Engineer: The target is UPF0251 protein A8806_10217 from Clostridia. Its site combines an exposed strand edge, the adjoining loops and a neighbouring helical surface, and the binder is a 63-residue minibinder.

Target sequence: MPRPQKCRCICSRPKVKGFTPVGHESGETVIIGYDEYEAVRLLDYVKLTQEQCAKKMNISRPTVTRIYEEVRQKIADAMVNGKEIRIEGGDVIVCEAMKPECVNEVHCCHRQK

Starting binder: SKHRDGTATFAVIGYKGNVAAILTLTAKGPRFSWELRVIEEKAREEYEAFSKSMFLLLERLNQ

The predicted pose of the binder on its target:
């Protein structure tokens, strides 16, 4: 049977839309999804472990590892080769405030503060 | 890997499409540094967190 759908909570829409190189532009764009951005935020800004990040995003720990490795490669490519970074896409639910569907999520960010 | 001296500058684009900050990355031999000049103060912490994450990723890859 297919697995039930689960709420993937991200606490808010990113305040950053992207990063645009100045002076040495290749003209190419690297897309970072909202899920990739959230993983970077949780791991590097909030300083969660990968296991904690997986629980917060309602995904597996191996998925966090893969997402993080992929986003690191995208960021490095953009910075080395002068590519624009644009943050968009991904299958996520933005949970800016506690909502009824988030009440039973074990790791919803609103439950912790 | 080989080190490359240089400076890379990026405009941090805020949610509304504005230039919210300027990120400058400097490489000199094995040393990296970063500077963020914030223009839109309201989300300074988020601009700093993501920019520092980008810097740390580059630093690790250059080792």
């Amino acid at each position: 049977m297919p697995r039930p759908q689960k709420c993937r909570c991200i606490c808010s829409r990113p305040k950053v839309k992207g990063f645009t190189p100045v002076g040495h532009e290749s003209g190419e764009t690297v897309i970072i999804g909202y899920d990739e951005y959230e993983a970077v935020r949780l791991l590097d800004y909030v300083k969660l472990t990968q296991e904690q990040c997986a629980k917060k995003m309602n995904i597996s720990r191996p998925t966090v590892t893969r997402i993080y490795e992929e986003v690191r490669q995208k960021i490095a490519d953009a910075m080395v080769n002068g590519k624009e970074i644009r943050i968009e896409g991904g299958d996520v639910i933005v949970c800016e405030a506690m909502k009824p569907e988030c009440v039973n999520e074990v790791h919803c960010c609103h439950r912790q503060k | 890997s080989k080190h490359r001296d240089g400076t890379a500058t990026f405009a941090v684009i805020g949610y509304k499409g504005n230039v919210a900050a300027i990120l400058t990355l400097t490489a000199k031999g094995p040393r990296f540094s970063w500077e963020l000049r914030v223009i839109e103060e309201k989300a300074r912490e988020e601009y700093e967190a993501f920019s520092k994450s980008m810097f740390l990723l580059l630093e690790r890859l250059n080792q």

How do the two fit together?

Analyst: Every structure and outcome here is a computer prediction of binding, and none is measured. The binder's first strand pairs with the target's strand edge, while its helix lies across target residues including F19, I75 and M79. Each variant is compared with the parent sequence, meaning the best design so far.

Engineer: What does V12W do in the binder's first strand?

Analyst: It ranks worse. Binder V12 rests against target V16 and F19, and with tryptophan the model finds no reliable bound arrangement. The double ring is probably too bulky for a space that accommodates valine.

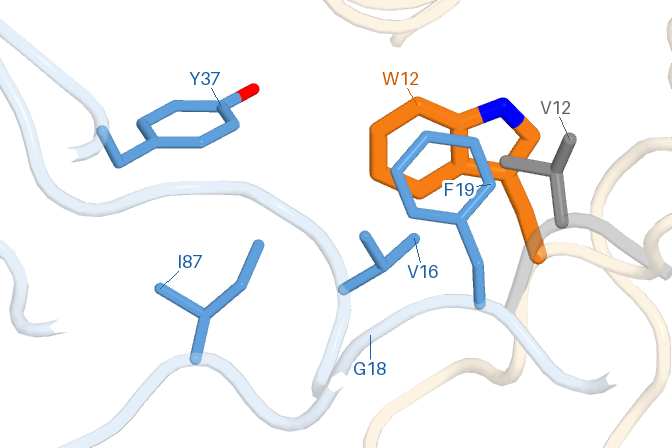
V12W near target V16, F19 and Y37, with the old side chain gray, the new one orange and target residues blue. Only one of the repeated predictions is pictured each time, with dashes for its possible hydrogen bonds; some don't hold up in repeat predictions, and the text doesn't count them.

Engineer: And A49V, in the helix?

Analyst: The predicted effect is neutral, so alanine stays. Either side chain touches target Y45. Elsewhere, binder F50 gains a contact with target I87 while binder M54 loses one with target M79, changes that may offset each other.

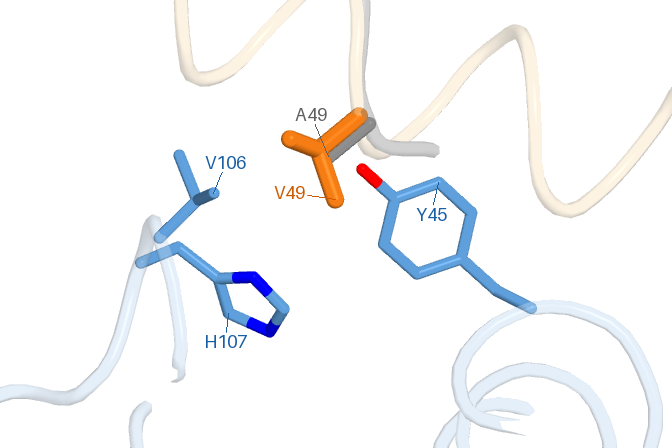
A49V beside target Y45, with the old binder laid onto the new pose.

Engineer: Further along the helix, how does L58K fare?

Analyst: It is expected to reduce affinity sharply. Binder L58 lies against target M79, and the lysine variant cannot be placed with confidence. A likely reason is the cost of bringing a charge, which prefers water, onto a nonpolar patch.

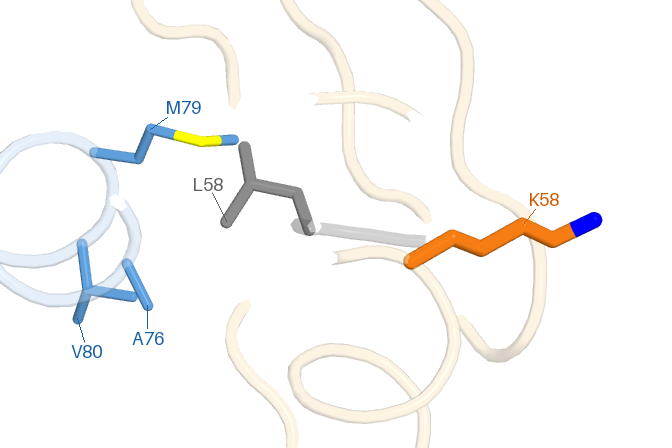
L58K with target A76, M79 and V80.

Engineer: What about T9W, in the first strand?

Analyst: That variant is far less likely to bind, by the model. Binder T9 touches target V22 and shares a backbone hydrogen bond with it. Tryptophan could in principle make the same bond, so its bulk may be the trouble, but there is no dependable structure to show how.

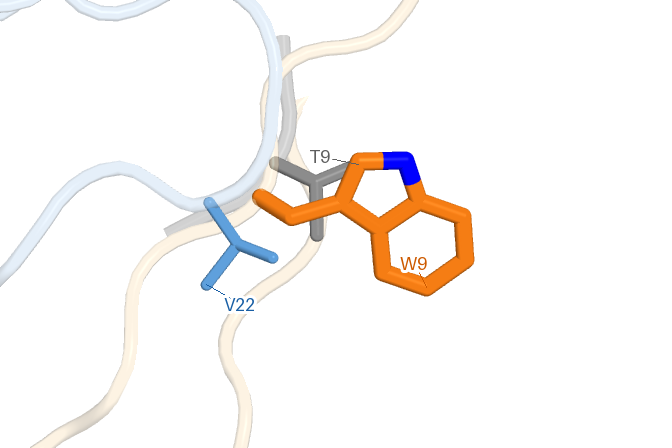
T9W next to target V22.

Engineer: E46R reverses a charge near the start of the helix. What follows?

Analyst: The predicted effect is strongly negative. Binder E46 fits against target P14 and K15 and hydrogen-bonds to the K15 backbone, whereas arginine yields no convincing complex. A long, positive side chain may be unwelcome beside a target loop that already carries R13 and K15.

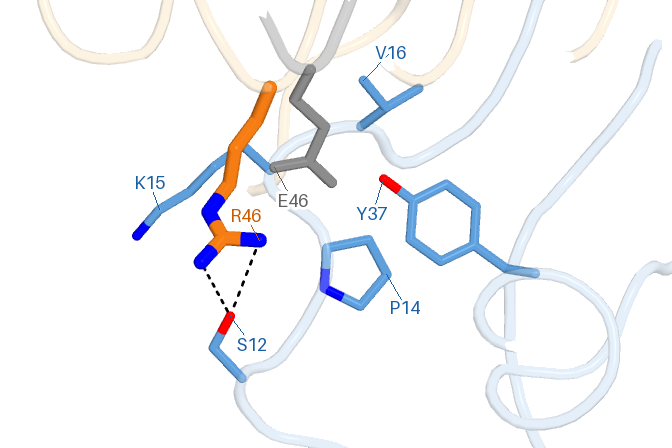
E46R among target S12, P14, K15, V16 and Y37.

Engineer: And E46Y at the same position?

Analyst: It ranks far worse too, so glutamate remains. The model again cannot settle how the binder sits. Losing glutamate's hold on target P14 and K15 may matter in this parent sequence, but that does not establish that a ring cannot fit.

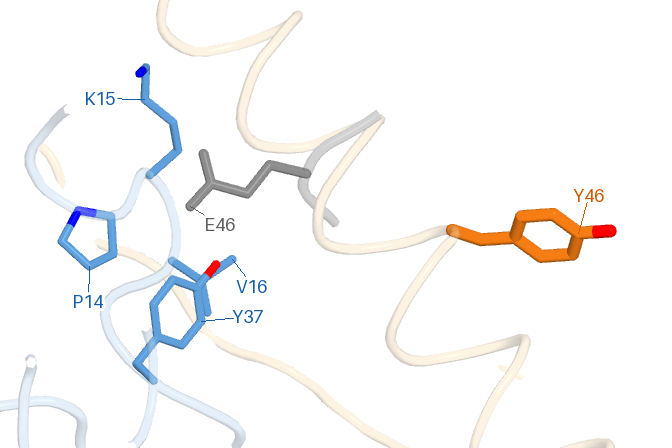
E46Y laid onto the earlier design's pose, near target P14, K15, V16 and Y37.

Engineer: What happens with A43N, in the loop before the helix?

Analyst: It is predicted to strengthen binding, and N43 enters the parent sequence. Both residues touch target K15, and binder I13 loses its contact with target T20. A polar amide may suit the surroundings of a lysine, but the contacts do not explain the gain.

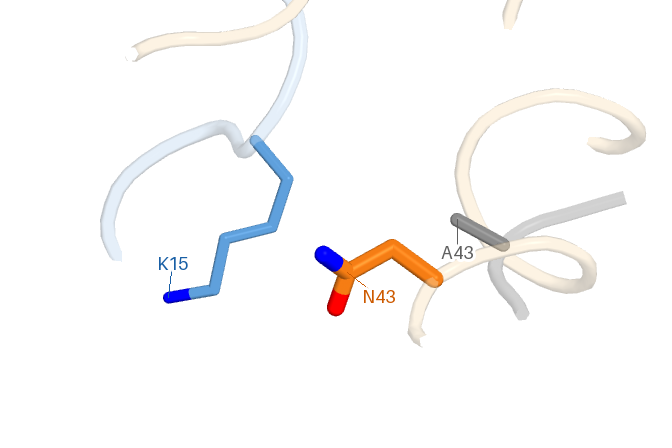
A43N beside target K15.

Engineer: Back in the first strand, how does T9I compare?

Analyst: It ranks about the same, and threonine is kept. Isoleucine preserves both the backbone hydrogen bond and the packing with target V22. Threonine's hydroxyl therefore seems dispensable, which fits the idea that tryptophan's problem is bulk.

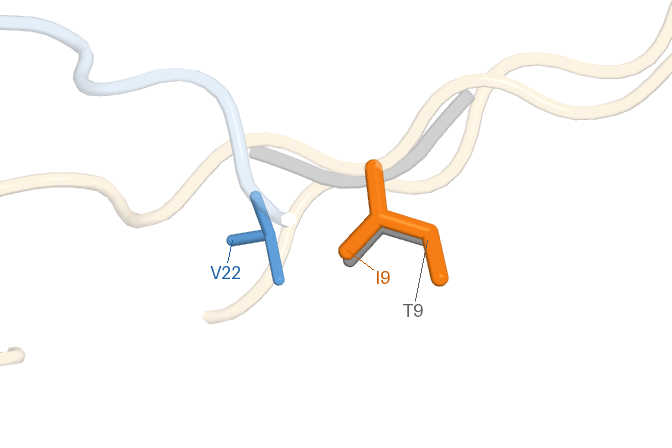
T9I next to target V22.

Engineer: What does A49I do in the helix?

Analyst: Expected affinity is essentially unchanged, so the replacement is not carried forward. Isoleucine keeps alanine's contact with target Y45 and also reaches target R41. Together with valine, it suggests that there is room here but little reward for filling it.

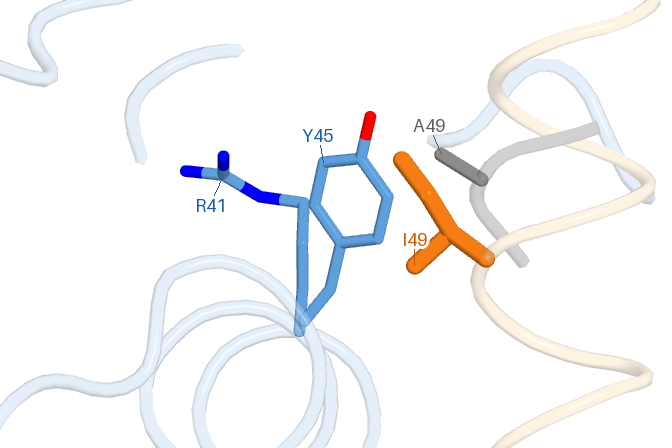
A49I with target R41 and Y45.

Engineer: How about L58F, toward the helix's far end?

Analyst: This variant is more likely to bind, by the model, and becomes the parent sequence. Phenylalanine meets target M79 as leucine does, and binder L61 now touches that methionine too. Aromatic rings often pair well with methionine's sulfur-containing side chain. Better nonpolar cover would account for phenylalanine ranking above leucine, and lysine far below.

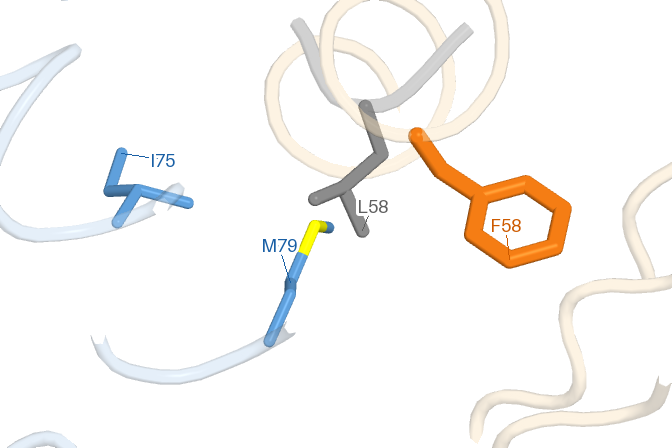
L58F near target I75 and M79.

Engineer: What comes of Y15E, in the loop after the first strand?

Analyst: Predicted binding holds level, and tyrosine stays. Both residues lie against target K15 and make a backbone hydrogen bond with it, so the opposite charge brings no evident net benefit. Binder I13 regains target T20, but binder E46 loses its contact with target Y37 and a hydrogen bond to the target's V16 backbone. A hydrogen bond from binder S53 to target D44 also goes.

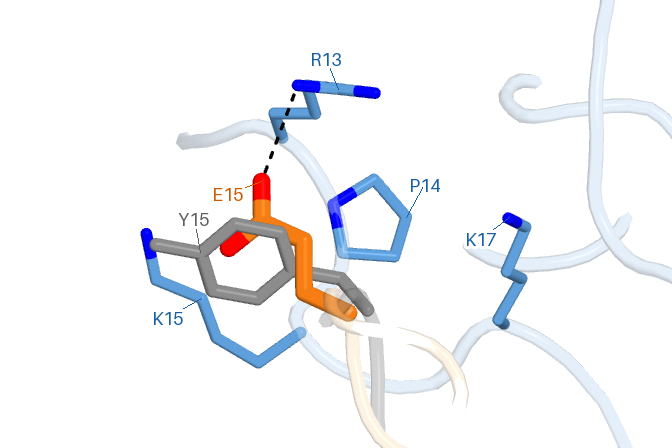
Y15E with target R13, P14, K15 and K17.

Engineer: And next door, G14E?

Analyst: It is predicted to weaken binding greatly. Binder G14 only grazes target K15 and K17, yet glutamate leaves the complex without a trustworthy arrangement, despite those positive neighbours. Glycine may allow a close approach or a backbone shape that glutamate cannot.

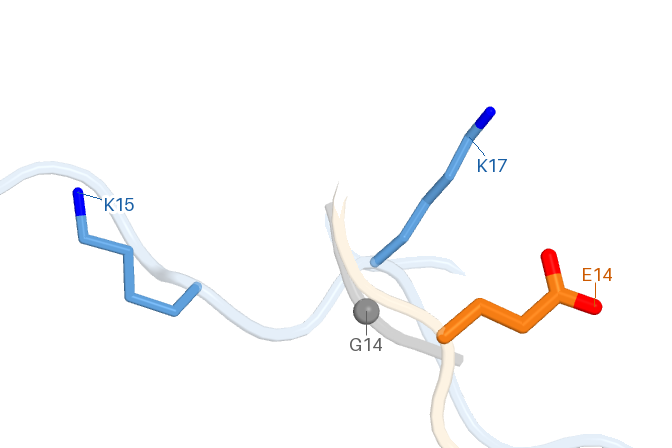
G14E laid onto the earlier design's pose, beside target K15 and K17.

Engineer: L57V shortens a side chain in the helix. What is the result?

Analyst: The predicted effect is positive, and V57 joins N43 and F58 in the parent sequence. Valine retains leucine's contacts with target R72 and I75 and adds A76, perhaps because a shorter side chain lets the helices sit closer. The gain comes even though binder V12 and E46 lose their contacts with target V16, including E46's hydrogen bond to its backbone.

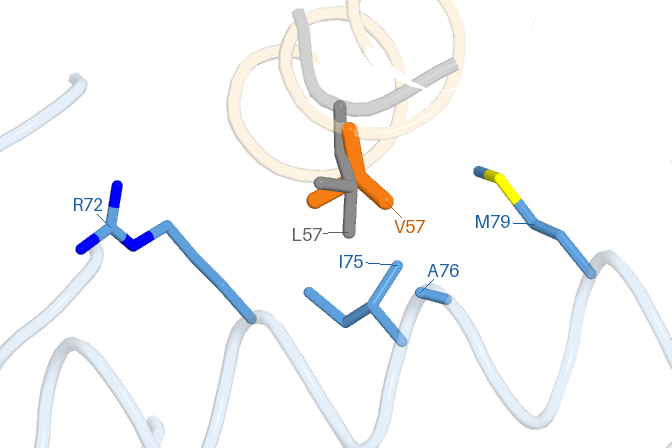
L57V among target R72, I75, A76 and M79.

Engineer: What does F10H do in the first strand?

Analyst: A large drop in affinity is expected. Binder F10 nestles among target F19, T20, P21 and M79, bridging the strand and the helical surface. With histidine, the binder's placement is uncertain. Its smaller, more polar ring is probably a poor match for this mostly hydrophobic spot.

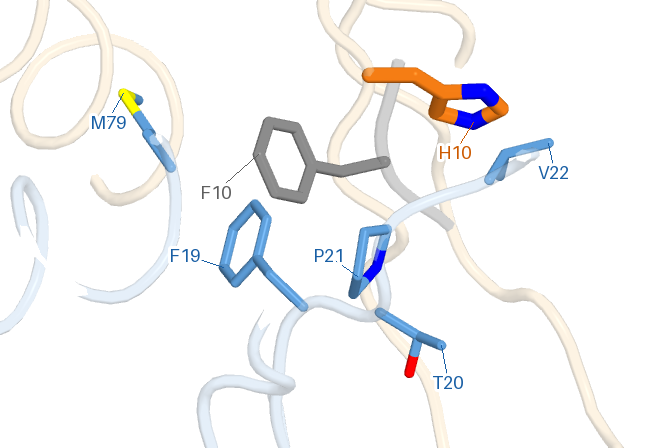
F10H laid onto the earlier design's pose, with target F19, T20, P21 and M79.

Engineer: Returning to the helix, how does E46H fare?

Analyst: It ranks better and is carried forward. Histidine keeps glutamate's contacts with target P14 and K15 and the hydrogen bond to the K15 backbone, while its own backbone gains a hydrogen bond to target Y37. Binder E48 takes over from binder E45 in lying against target Y45, and hydrogen-bonds to it. Binder F50 also reaches target I85. The benefit may come from a small resettling of the helix as much as from the ring itself.

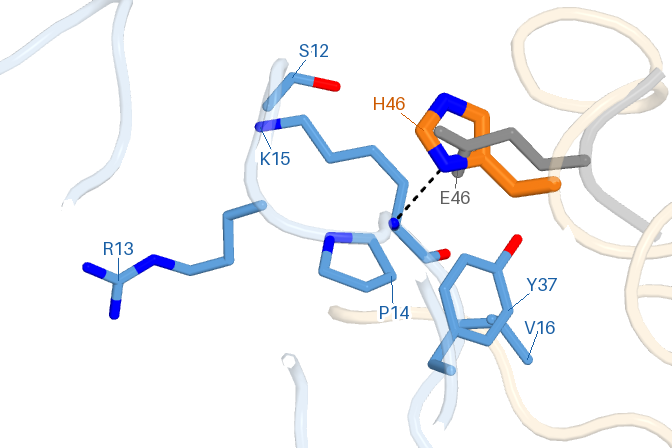
E46H near target P14, K15, V16 and Y37.

Engineer: From that parent sequence, what about H46Y?

Analyst: The model sees no real difference, so histidine stays. Tyrosine keeps the contacts with target P14, K15 and Y37, touches V16, and hydrogen-bonds to S12 in place of the K15 backbone. Meanwhile, binder Y15 loses its backbone bond with target K15, and binder F50 loses target I87.

The same tyrosine ranks far worse in the starting sequence. The binder now also carries N43, V57 and F58, so its tolerance appears to depend on that background, though no variant shows which replacement matters.

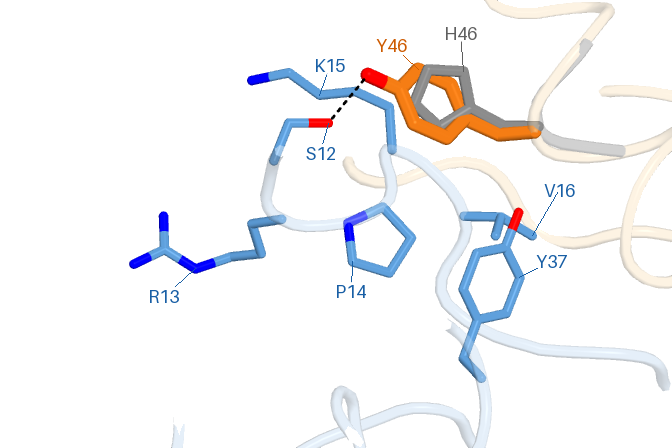
H46Y with target S12, P14, K15, V16 and Y37.

Engineer: How does T9K do in the first strand?

Analyst: It is about as likely to bind as the parent sequence, by the model, and is not adopted. Like threonine, lysine touches target V22 and pairs with its backbone. Even a long, charged side chain is accepted, perhaps because it can bend away where tryptophan's rigid rings cannot.

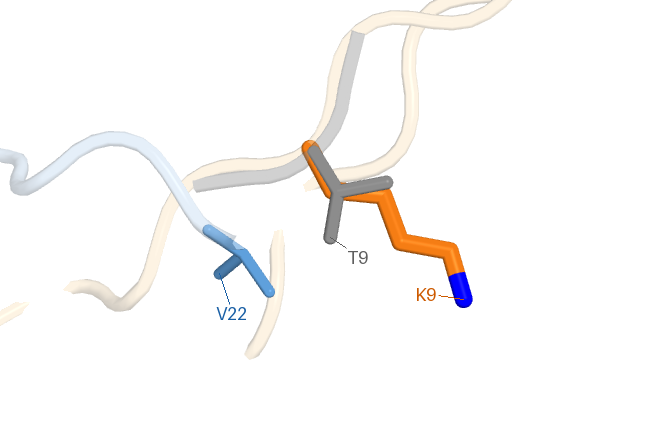
T9K next to target V22.

Engineer: And A11K, on the same strand?

Analyst: The ranking hardly moves, and alanine is retained. The backbone hydrogen bond with target T20 persists, and lysine adds a contact with target V22. Side chains alternate sides along a strand, so binder positions 9 and 11 probably share a more open face than F10 and V12.

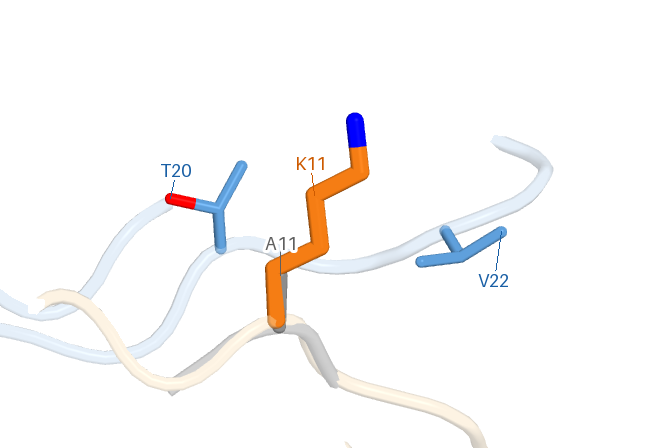
A11K beside target T20 and V22.

Engineer: Which design is best overall?

Analyst: The one carrying A43N, E46H, L57V and L58F. It ranks far better than the start, and its interface is predicted with confidence.

Final binder: SKHRDGTATFAVIGYKGNVAAILTLTAKGPRFSWELRVIEEKNREHYEAFSKSMFLVFERLNQ

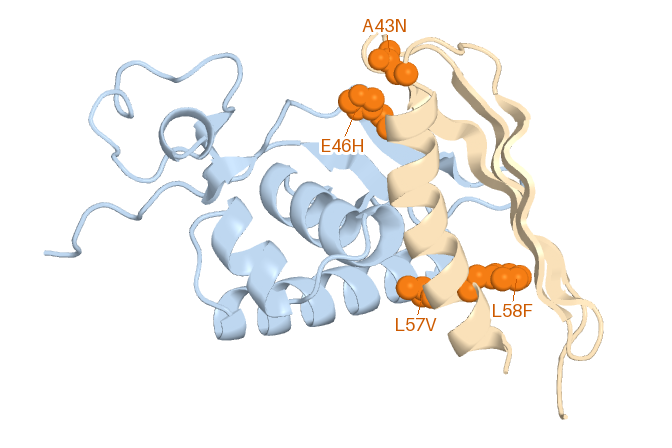
The whole final complex, with the target pale blue, the binder pale orange and side chains that differ from the start as orange spheres.

Engineer: So what does this target want from a binder?

Analyst: The predictions favor a paired strand beside a hydrophobic core. Binder positions 9, 11, 13 and 15 make backbone hydrogen bonds along the target from V22 to K15, and positions 9, 11 and 15 each accept a charged side chain. On the strand's other face, the favored residues are phenylalanine at 10, compact valine at 12 and glycine at 14.

In the helix, binder F50 and M54 cover target F19, I75 and I85, although no variant tests them. The model prefers a short nonpolar side chain at binder position 57, against target I75 and A76, and an aromatic ring at 58, against target M79. Near target K15, it favors asparagine at binder position 43 and histidine at 46, with tyrosine an equal at 46 in the later background. Enlarging binder A49 brings no predicted benefit.

The replacements to avoid in the binder, by these predictions, are tryptophan at 9 or 12, histidine at 10, glutamate at 14, arginine at 46 and lysine at 58.